# Fitting a minibinder to a Brachyspira DUF2262 protein

The target is a DUF2262 domain-containing protein from Brachyspira, possibly just one domain of it.

Target sequence: MKDKDIMDIEVYQIKSNKWQIIKEEKNIILKLLAYKLSSWADDTYLKVIINKETKLKNIIIEWNCADLVFETHKTFFKFDNELPDNLDCKASEDKKSSIIIDADYVYYNLLDYNLLIARSSLEKSKTTRIFDISKFREVVKNIN

Starting binder, 90 residues: MSEDNEKVKRKLYRLLKRLERYFKRKGQHREVKEVERILRKLVSSDDGTPEFLEEIIREISAVIRRNPPARKKYGKKFERVVHKFEKDRR

This is the structural model for those sequences.
Amino acid sequence: MKDKDIMDIEVYQIKSNKWQIIKEEKNIILKLLAYKLSSWADDTYLKVIINKETKLKNIIIEWNCADLVFETHKTFFKFDNELPDNLDCKASEDKKSSIIIDADYVYYNLLDYNLLIARSSLEKSKTTRIFDISKFREVVKNIN
Amino acid sequence: MSEDNEKVKRKLYRLLKRLERYFKRKGQHREVKEVERILRKLVSSDDGTPEFLEEIIREISAVIRRNPPARKKYGKKFERVVHKFEKDRR
Repeated sequence: MKDKDIMDIEVYQIKSNKWQIIKEEKNIILKLLAYKLSSWADDTYLKVIINKETKLKNIIIEWNCADLVFETHKTFFKFDNELPDNLDCKASEDKKSSIIIDADYVYYNLLDYNLLIARSSLEKSKTTRIFDISKFREVVKNIN
Repeated sequence: MSEDNEKVKRKLYRLLKRLERYFKRKGQHREVKEVERILRKLVSSDDGTPEFLEEIIREISAVIRRNPPARKKYGKKFERVVHKFEKDRR
């Protein structure tokens, strides 16, 4: 991922840092919309699912656009100006989502950084999405 | 546990996970097992005292010093975490 991708942030028309909080009986779901080039672009979400009893975490990127090419794949994660990671993921059954294998690692990064750039190989192209994660720590503190 | 110590603990966790992946890619299975042992110690404890964190830091330092390529790649980040930890205690 190059500095050009960060510098291109101004081309996005829809930018949100507001986490949707969905409280269910057994889980809390935290859901964040990625930056969109326009109102017609696909809605990509970062989802953090926390089991209330076990505290186990599932972290999912719902690309919601073209299909993921491979069931087992790596997703590029870059938090702020830190060294990037290529993290192991599994595709969802509908091939629209990447399910992160090491959820705790990503969760701990979400607590300490402001911007996430995620990229994976979807049909015919690599797809990049940008998330303003700056409010995650505040949200997590307030749901307890 | 103080907020500064929580952040140091998270930084140590992230560094250990990066080292684990690094040693796995290099096929250095002995180092993988040692890093996993340190990770289990860090994760299984609610302990966030400076004394506990200092012990974890010493164990990571030993791993890095025994592996020059890992020291080249991660040494500066590790030193920054240690320096922050020590400054916060004074």

The site combines the target's helical Y105 and Y108 with acidic residues, including E82, D85, D102 and D112. The binder meets it mainly through helix 1, with help from helix 4. All structures and binding effects here are computed estimates, untested by experiment.

Each trial alters the reference, meaning the best design so far. Target residues are always marked as such; all others are the binder's.

## Trial 1

Is R14V a gain, a loss or neutral for binding?

Result: A predicted gain, and this variant becomes the reference.

On helix 1, R14 forms a salt bridge with target D112, hydrogen-bonds to the target Y108 backbone and lies against target Y105 and N109. Valine keeps only the target Y105 contact, while Y13 gains a hydrogen bond to target D102. A compact side chain may let the helix settle better.

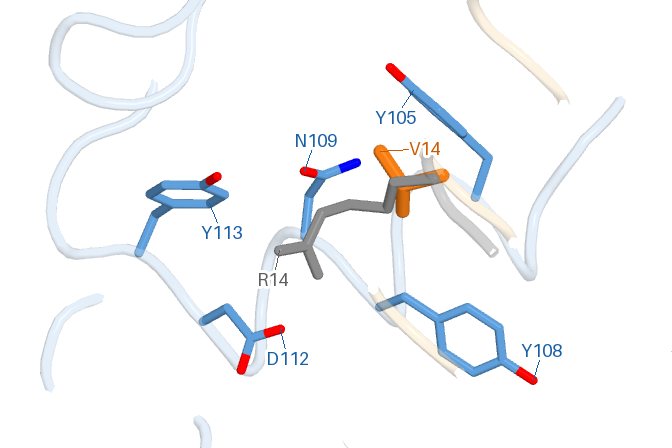
R14V near target Y105, Y108 and D112, with the old side chain gray, the new one orange and target residues blue. Dashes in these pictures mark polar contacts in a single prediction; the discussion ignores those that don't recur across predictions.

## Trial 2

Would K11E/K73L strengthen the binder's grip?

Result: No, predicted binding stays roughly where it was, and the reference stands.

K11 only grazes target D112, and glutamate puts a like charge beside it. On helix 4, leucine loosens the contact K73 makes with target L83. A new salt bridge from K7 to target D112 may offset these costs.

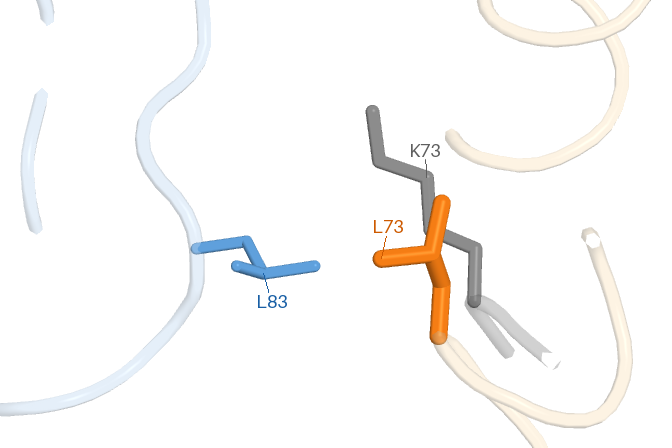
K73L beside target L83.

## Trial 3

Does K17I affect binding?

Result: It seems to: predicted binding weakens sharply, so K17 stays.

K17 pairs its charged tip with target D102 and rests against target Y105. Isoleucine cannot supply that charge, a plausible cause, though the variant has no reliable bound model to inspect.

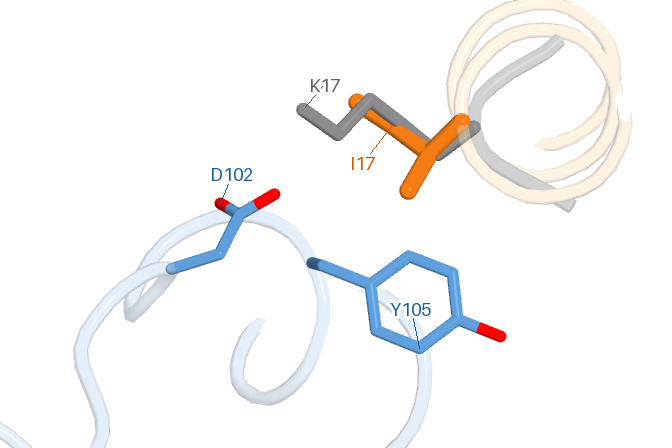
K17I with target D102 and Y105.

## Trial 4

How would you label V14I/K17M: gain, loss or neutral?

Result: A large predicted loss, and neither change is kept.

Both original residues touch target Y105, and the variant's placement is uncertain. Methionine resembles lysine in reach but cannot form the salt bridge to target D102. That again suggests the charge matters, although extra bulk at position 14 could contribute.

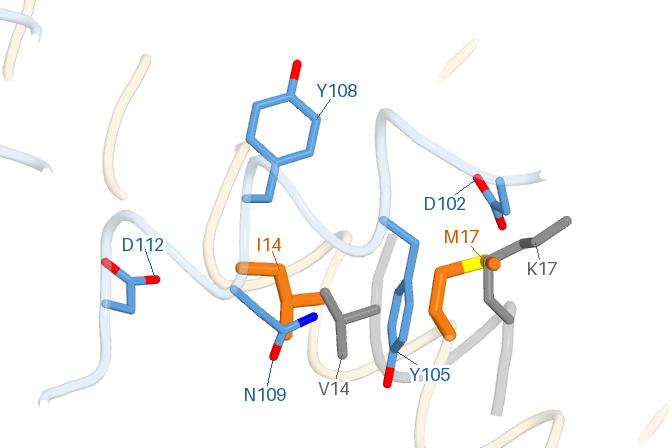
V14I/K17M near target D102, Y105 and Y108.

## Trial 5

Would Y13K tighten the hold on the target?

Result: No, it greatly weakens the predicted hold, so Y13 remains.

Y13 nestles against target D104, Y105 and Y108 and hydrogen-bonds to target D102. Lysine might seem suited to the nearby acids, but no dependable binding arrangement emerges. The broad aromatic ring probably matters more than added charge.

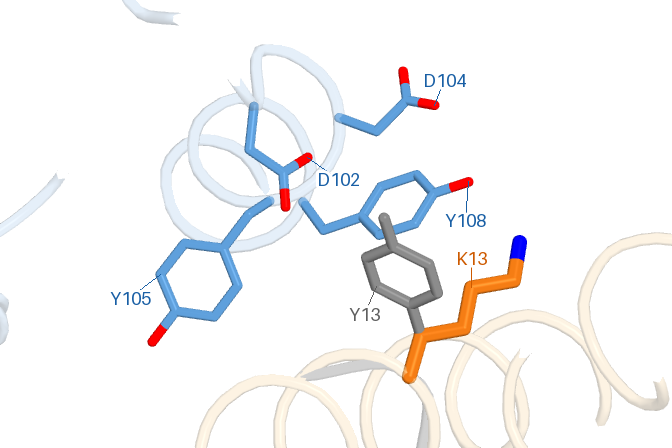
Y13K laid onto the earlier design's pose, with target D102, D104, Y105 and Y108.

## Trial 6

Can you tell whether R10H/K77R alters binding?

Result: It doesn't appear to in the predictions, and the reference is unchanged.

Histidine keeps R10's contact with target Y108 but loses target L111 and the salt bridge to target D112. K11 now pairs with that aspartate, perhaps compensating. On helix 4, arginine preserves K77's salt bridge to target E82.

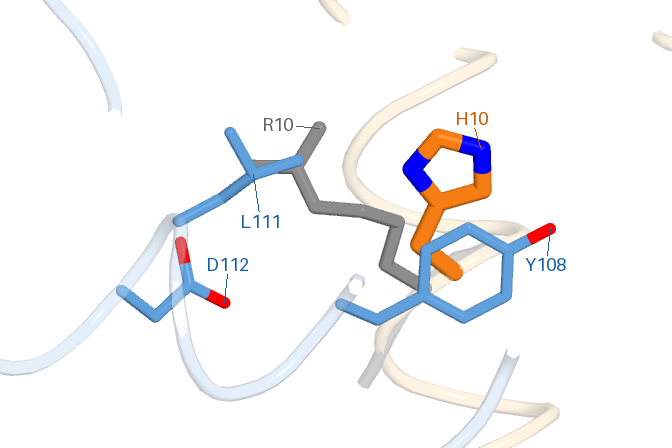
R10H with target Y108, L111 and D112.

## Trial 7

Gain, loss or neutral: which describes N5E/R18K?

Result: A predicted gain, and both changes enter the reference.

Lysine retains R18's salt bridge to target D85 and its hydrogen bonds to target Y105 and the target L83 backbone, with less packing. Position 5 makes no lasting target contact either way. The contacts do not explain the gain, and neither change can be credited alone.

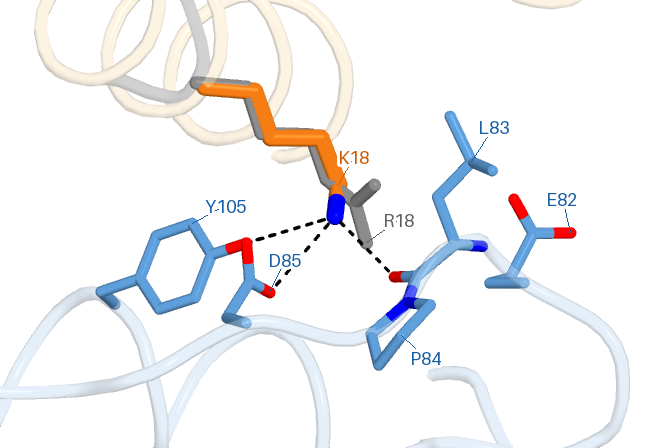
R18K near target L83, D85 and Y105.

## Trial 8

Would Y13D/K18R strengthen binding?

Result: No, the predicted grip is far weaker, and both are discarded.

The variant cannot be placed with confidence. K18R restores a residue that previously fit beside target D85, so suspicion falls mainly on Y13D, which removes the ring and brings negative charge toward target D102 and D104.

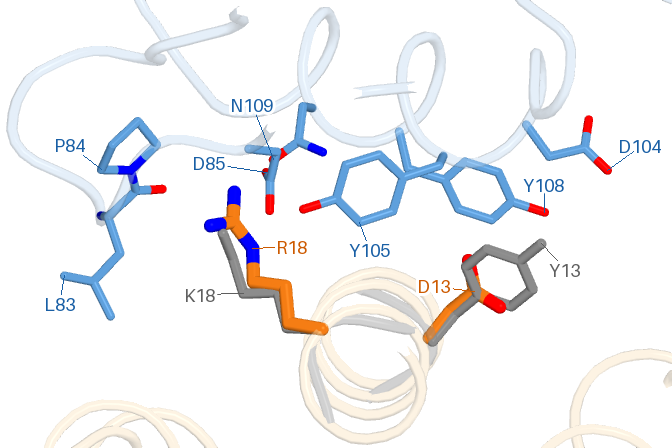
Y13D/K18R laid onto the earlier design's pose, near target D85, D104, Y105 and Y108.

## Trial 9

Does R10I make a difference to binding?

Result: It seems to: computed binding drops steeply, and R10 stays.

R10 lies along target Y108 and L111 and pairs with target D112. With isoleucine, no convincing complex emerges. Since histidine is tolerated without that salt bridge, isoleucine's branched, nonpolar side chain may be part of the problem.

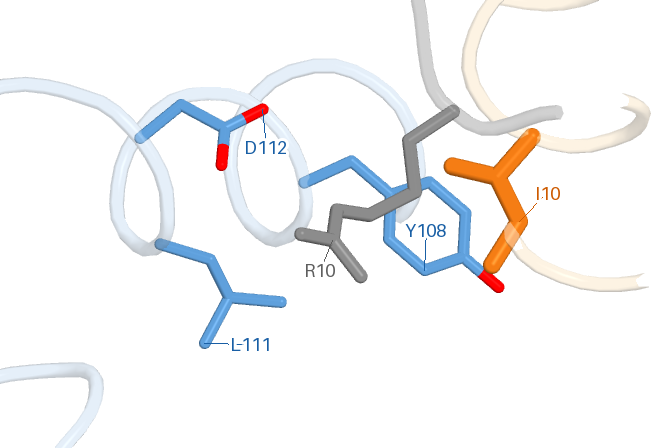
R10I with target Y108, L111 and D112.

## Trial 10

Does K11Y/R21H count as gain, loss or neutral?

Result: A large predicted loss, leaving the reference as it is.

K11 hydrogen-bonds to target Y113, while R21 forms a salt bridge with target D85 and a hydrogen bond with target Y105. Shorter, mostly neutral histidine probably cannot replace that arginine, but the variant's contacts are unresolved and either change could be responsible.

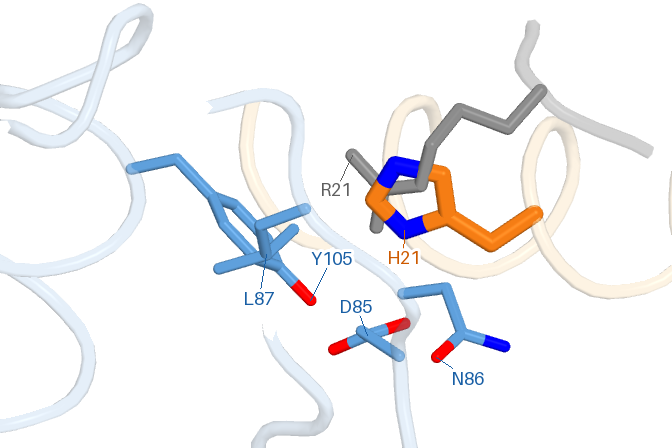
R21H near target D85, L87 and Y105.

## Trial 11

Would V14E/Y74F improve the grip?

Result: No, it weakens the predicted grip, and neither is adopted.

Glutamate keeps valine's contacts with target Y105 and N109 and adds a hydrogen bond to target Y113, but sits near negatively charged target E82. Y13 also loses contact with target D104. On helix 4, either ring at position 74 meets target L83, making repulsion at 14 the likelier cause.

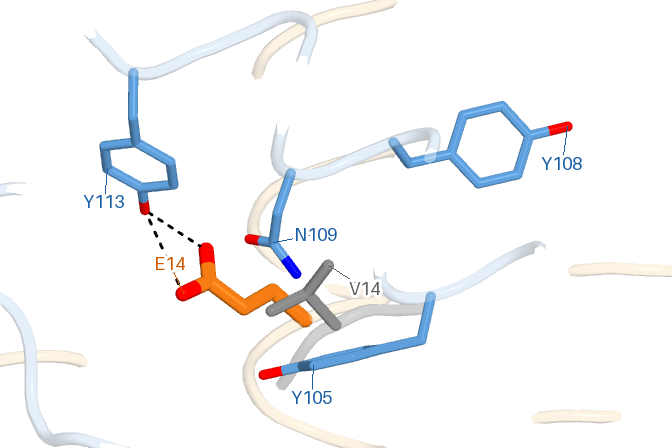
V14E among target Y105, Y108, N109 and Y113.

## Trial 12

Does V32L influence binding?

Result: It doesn't appear to in the models, so V32 remains.

This helix 2 position has no persistent target contact with either side chain. A conservative hydrophobic swap away from the interface plausibly leaves the binding face undisturbed.

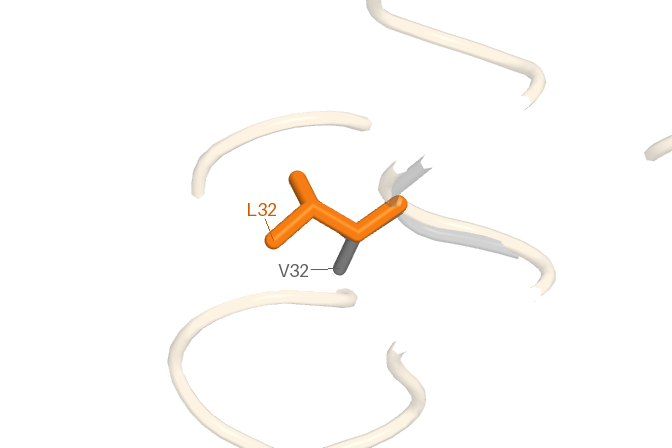
V32L, with no target residue close enough to draw.

## Trial 13

Which label fits E5Q/V14R: gain, loss or neutral?

Result: A predicted loss, and the reference holds.

Arginine regains its salt bridge to target D112 and hydrogen-bonds to target Y113 and the target Y108 backbone. However, Y13 loses contact with target D104, and K18 loses its hydrogen bond to target Y105. Position 5 stays off the interface. As trial 1 suggests, arginine may make its contacts at its neighbors' expense.

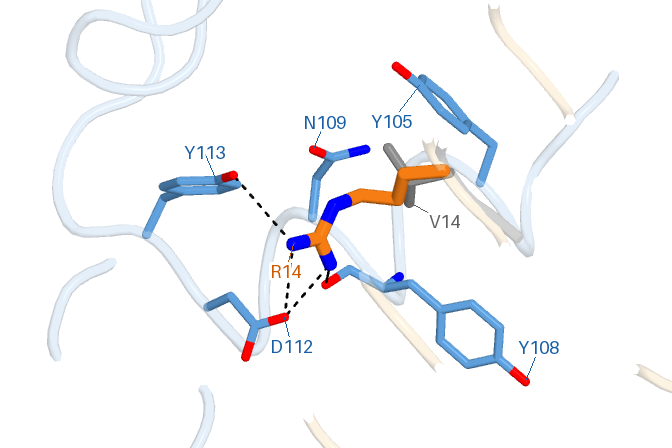
V14R near target Y105, Y108, D112 and Y113.

## Trial 14

Would K9Y/E79D make the binder hold more firmly?

Result: Yes, it strengthens predicted binding, and both join the reference.

K9 has no regular partner on the target, whereas tyrosine rests against target Y108. Position 79, on helix 4, makes no sustained contact before or after. The added aromatic packing is the likelier explanation, though it is not tested alone.

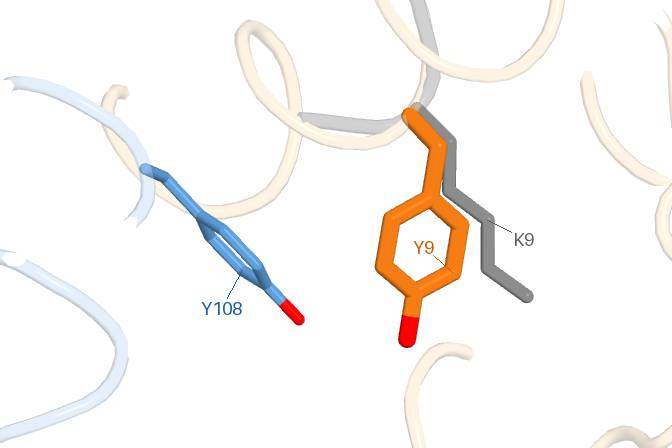
K9Y beside target Y108.

## Trial 15

Does Y13F/K26R affect the interaction?

Result: It seems to: predicted binding weakens, and both are set aside.

Phenylalanine preserves the packing against target D104, Y105 and Y108 but lacks the hydroxyl that bonds to target D102. Position 26 does not engage the target in either form, so the missing hydrogen bond probably accounts for the loss.

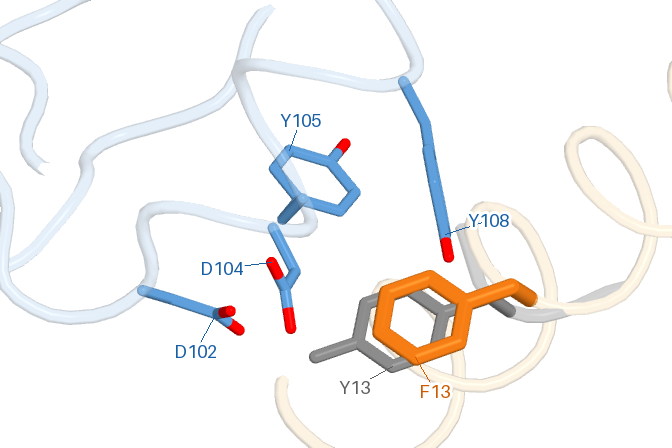
Y13F with target D102, D104, Y105 and Y108.

## Trial 16

Is R21H/R80N best called gain, loss or neutral?

Result: A large predicted loss, so both arginines stay.

Histidine only brushes target D85 and L87, giving up R21's bonds to target D85 and Y105. On helix 4, asparagine loses R80's salt bridge to target E82. K7, K11 and K18 lose contacts too. Both variants containing R21H fare badly, which implicates it without isolating it.

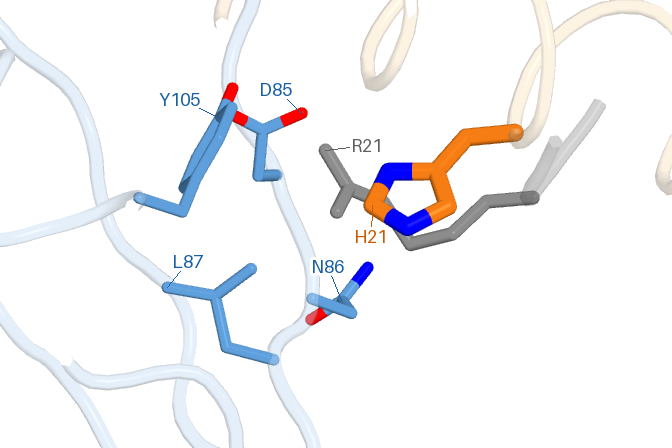
R21H with target D85, N86, L87 and Y105.

## Trial 17

Would I56R/K77N strengthen the grip?

Result: Yes, predicted binding improves, and this becomes the reference.

Asparagine trades K77's salt bridge with target E82 for a glancing contact, while K11 gains packing against target D112. Position 56, on helix 3, has no stable target contact either way. These contacts offer no clear explanation, and the credit belongs to the pair.

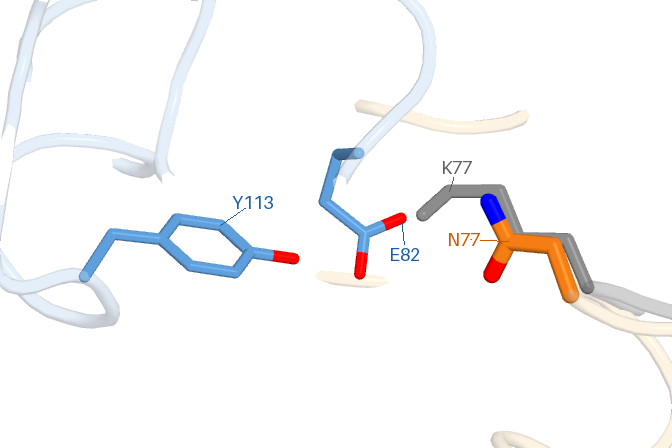
K77N near target E82 and Y113.

## Trial 18

Does R10N/K11A alter how the binder binds?

Result: It seems to: predicted binding weakens greatly, and neither is kept.

Asparagine still touches target Y108 but loses target L111 and D112, while alanine gives up K11's contacts with target D112 and Y113. K7 shifts from target D112 to target R137, and Y9 and Y74 lose their packing. Unlike in trial 6, there is no K11 to compensate, which may explain the difference.

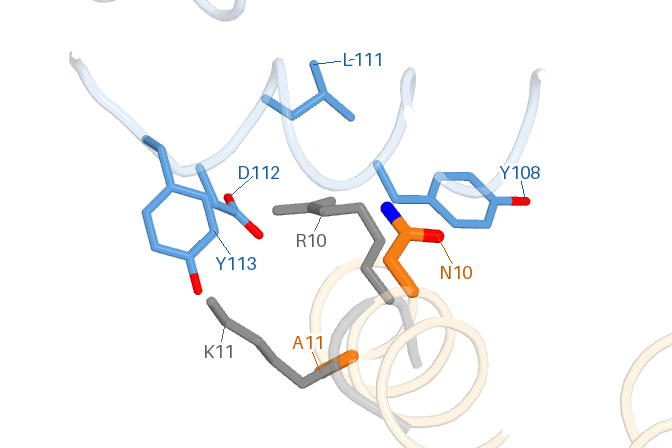
R10N/K11A with target Y108, L111, D112 and Y113.

## What this target wants

The best design comes from trial 17. It carries N5E/K9Y/R14V/R18K/I56R/K77N/E79D, has a confidently modeled interface and is predicted to bind far better than the start.

Final sequence: MSEDEEKVYRKLYVLLKKLERYFKRKGQHREVKEVERILRKLVSSDDGTPEFLEERIREISAVIRRNPPARKKYGKNFDRVVHKFEKDRR

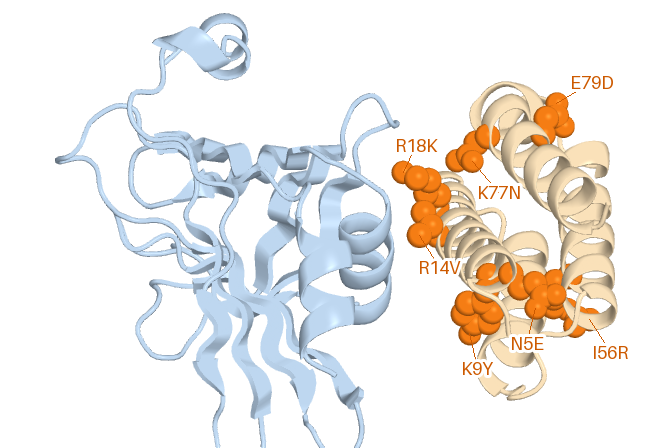
The final complex, with the target pale blue, the binder pale orange and side chains that differ from the start as orange spheres.

The predictions favor a helix that covers target Y105 and Y108 while offering positive charges to the surrounding acids. Position 13 prefers tyrosine, apparently for both ring and hydroxyl, and position 14 prefers compact valine. Tyrosine at 9 probably extends the packing.

Long, basic side chains suit the rest: R10 with target D112, K17 with target D102, and K18 and R21 with target D85, supported by K11 at target Y113. From helix 4, K73 and Y74 cover target L83, and R80 pairs with target E82.

The predictions disfavor losing the ring at 13, hydrophobic replacements at 17, isoleucine at 10 and, less certainly, histidine at 21 or shortening 10 and 11 together. They also argue against long, charged residues at 14, even when these add contacts.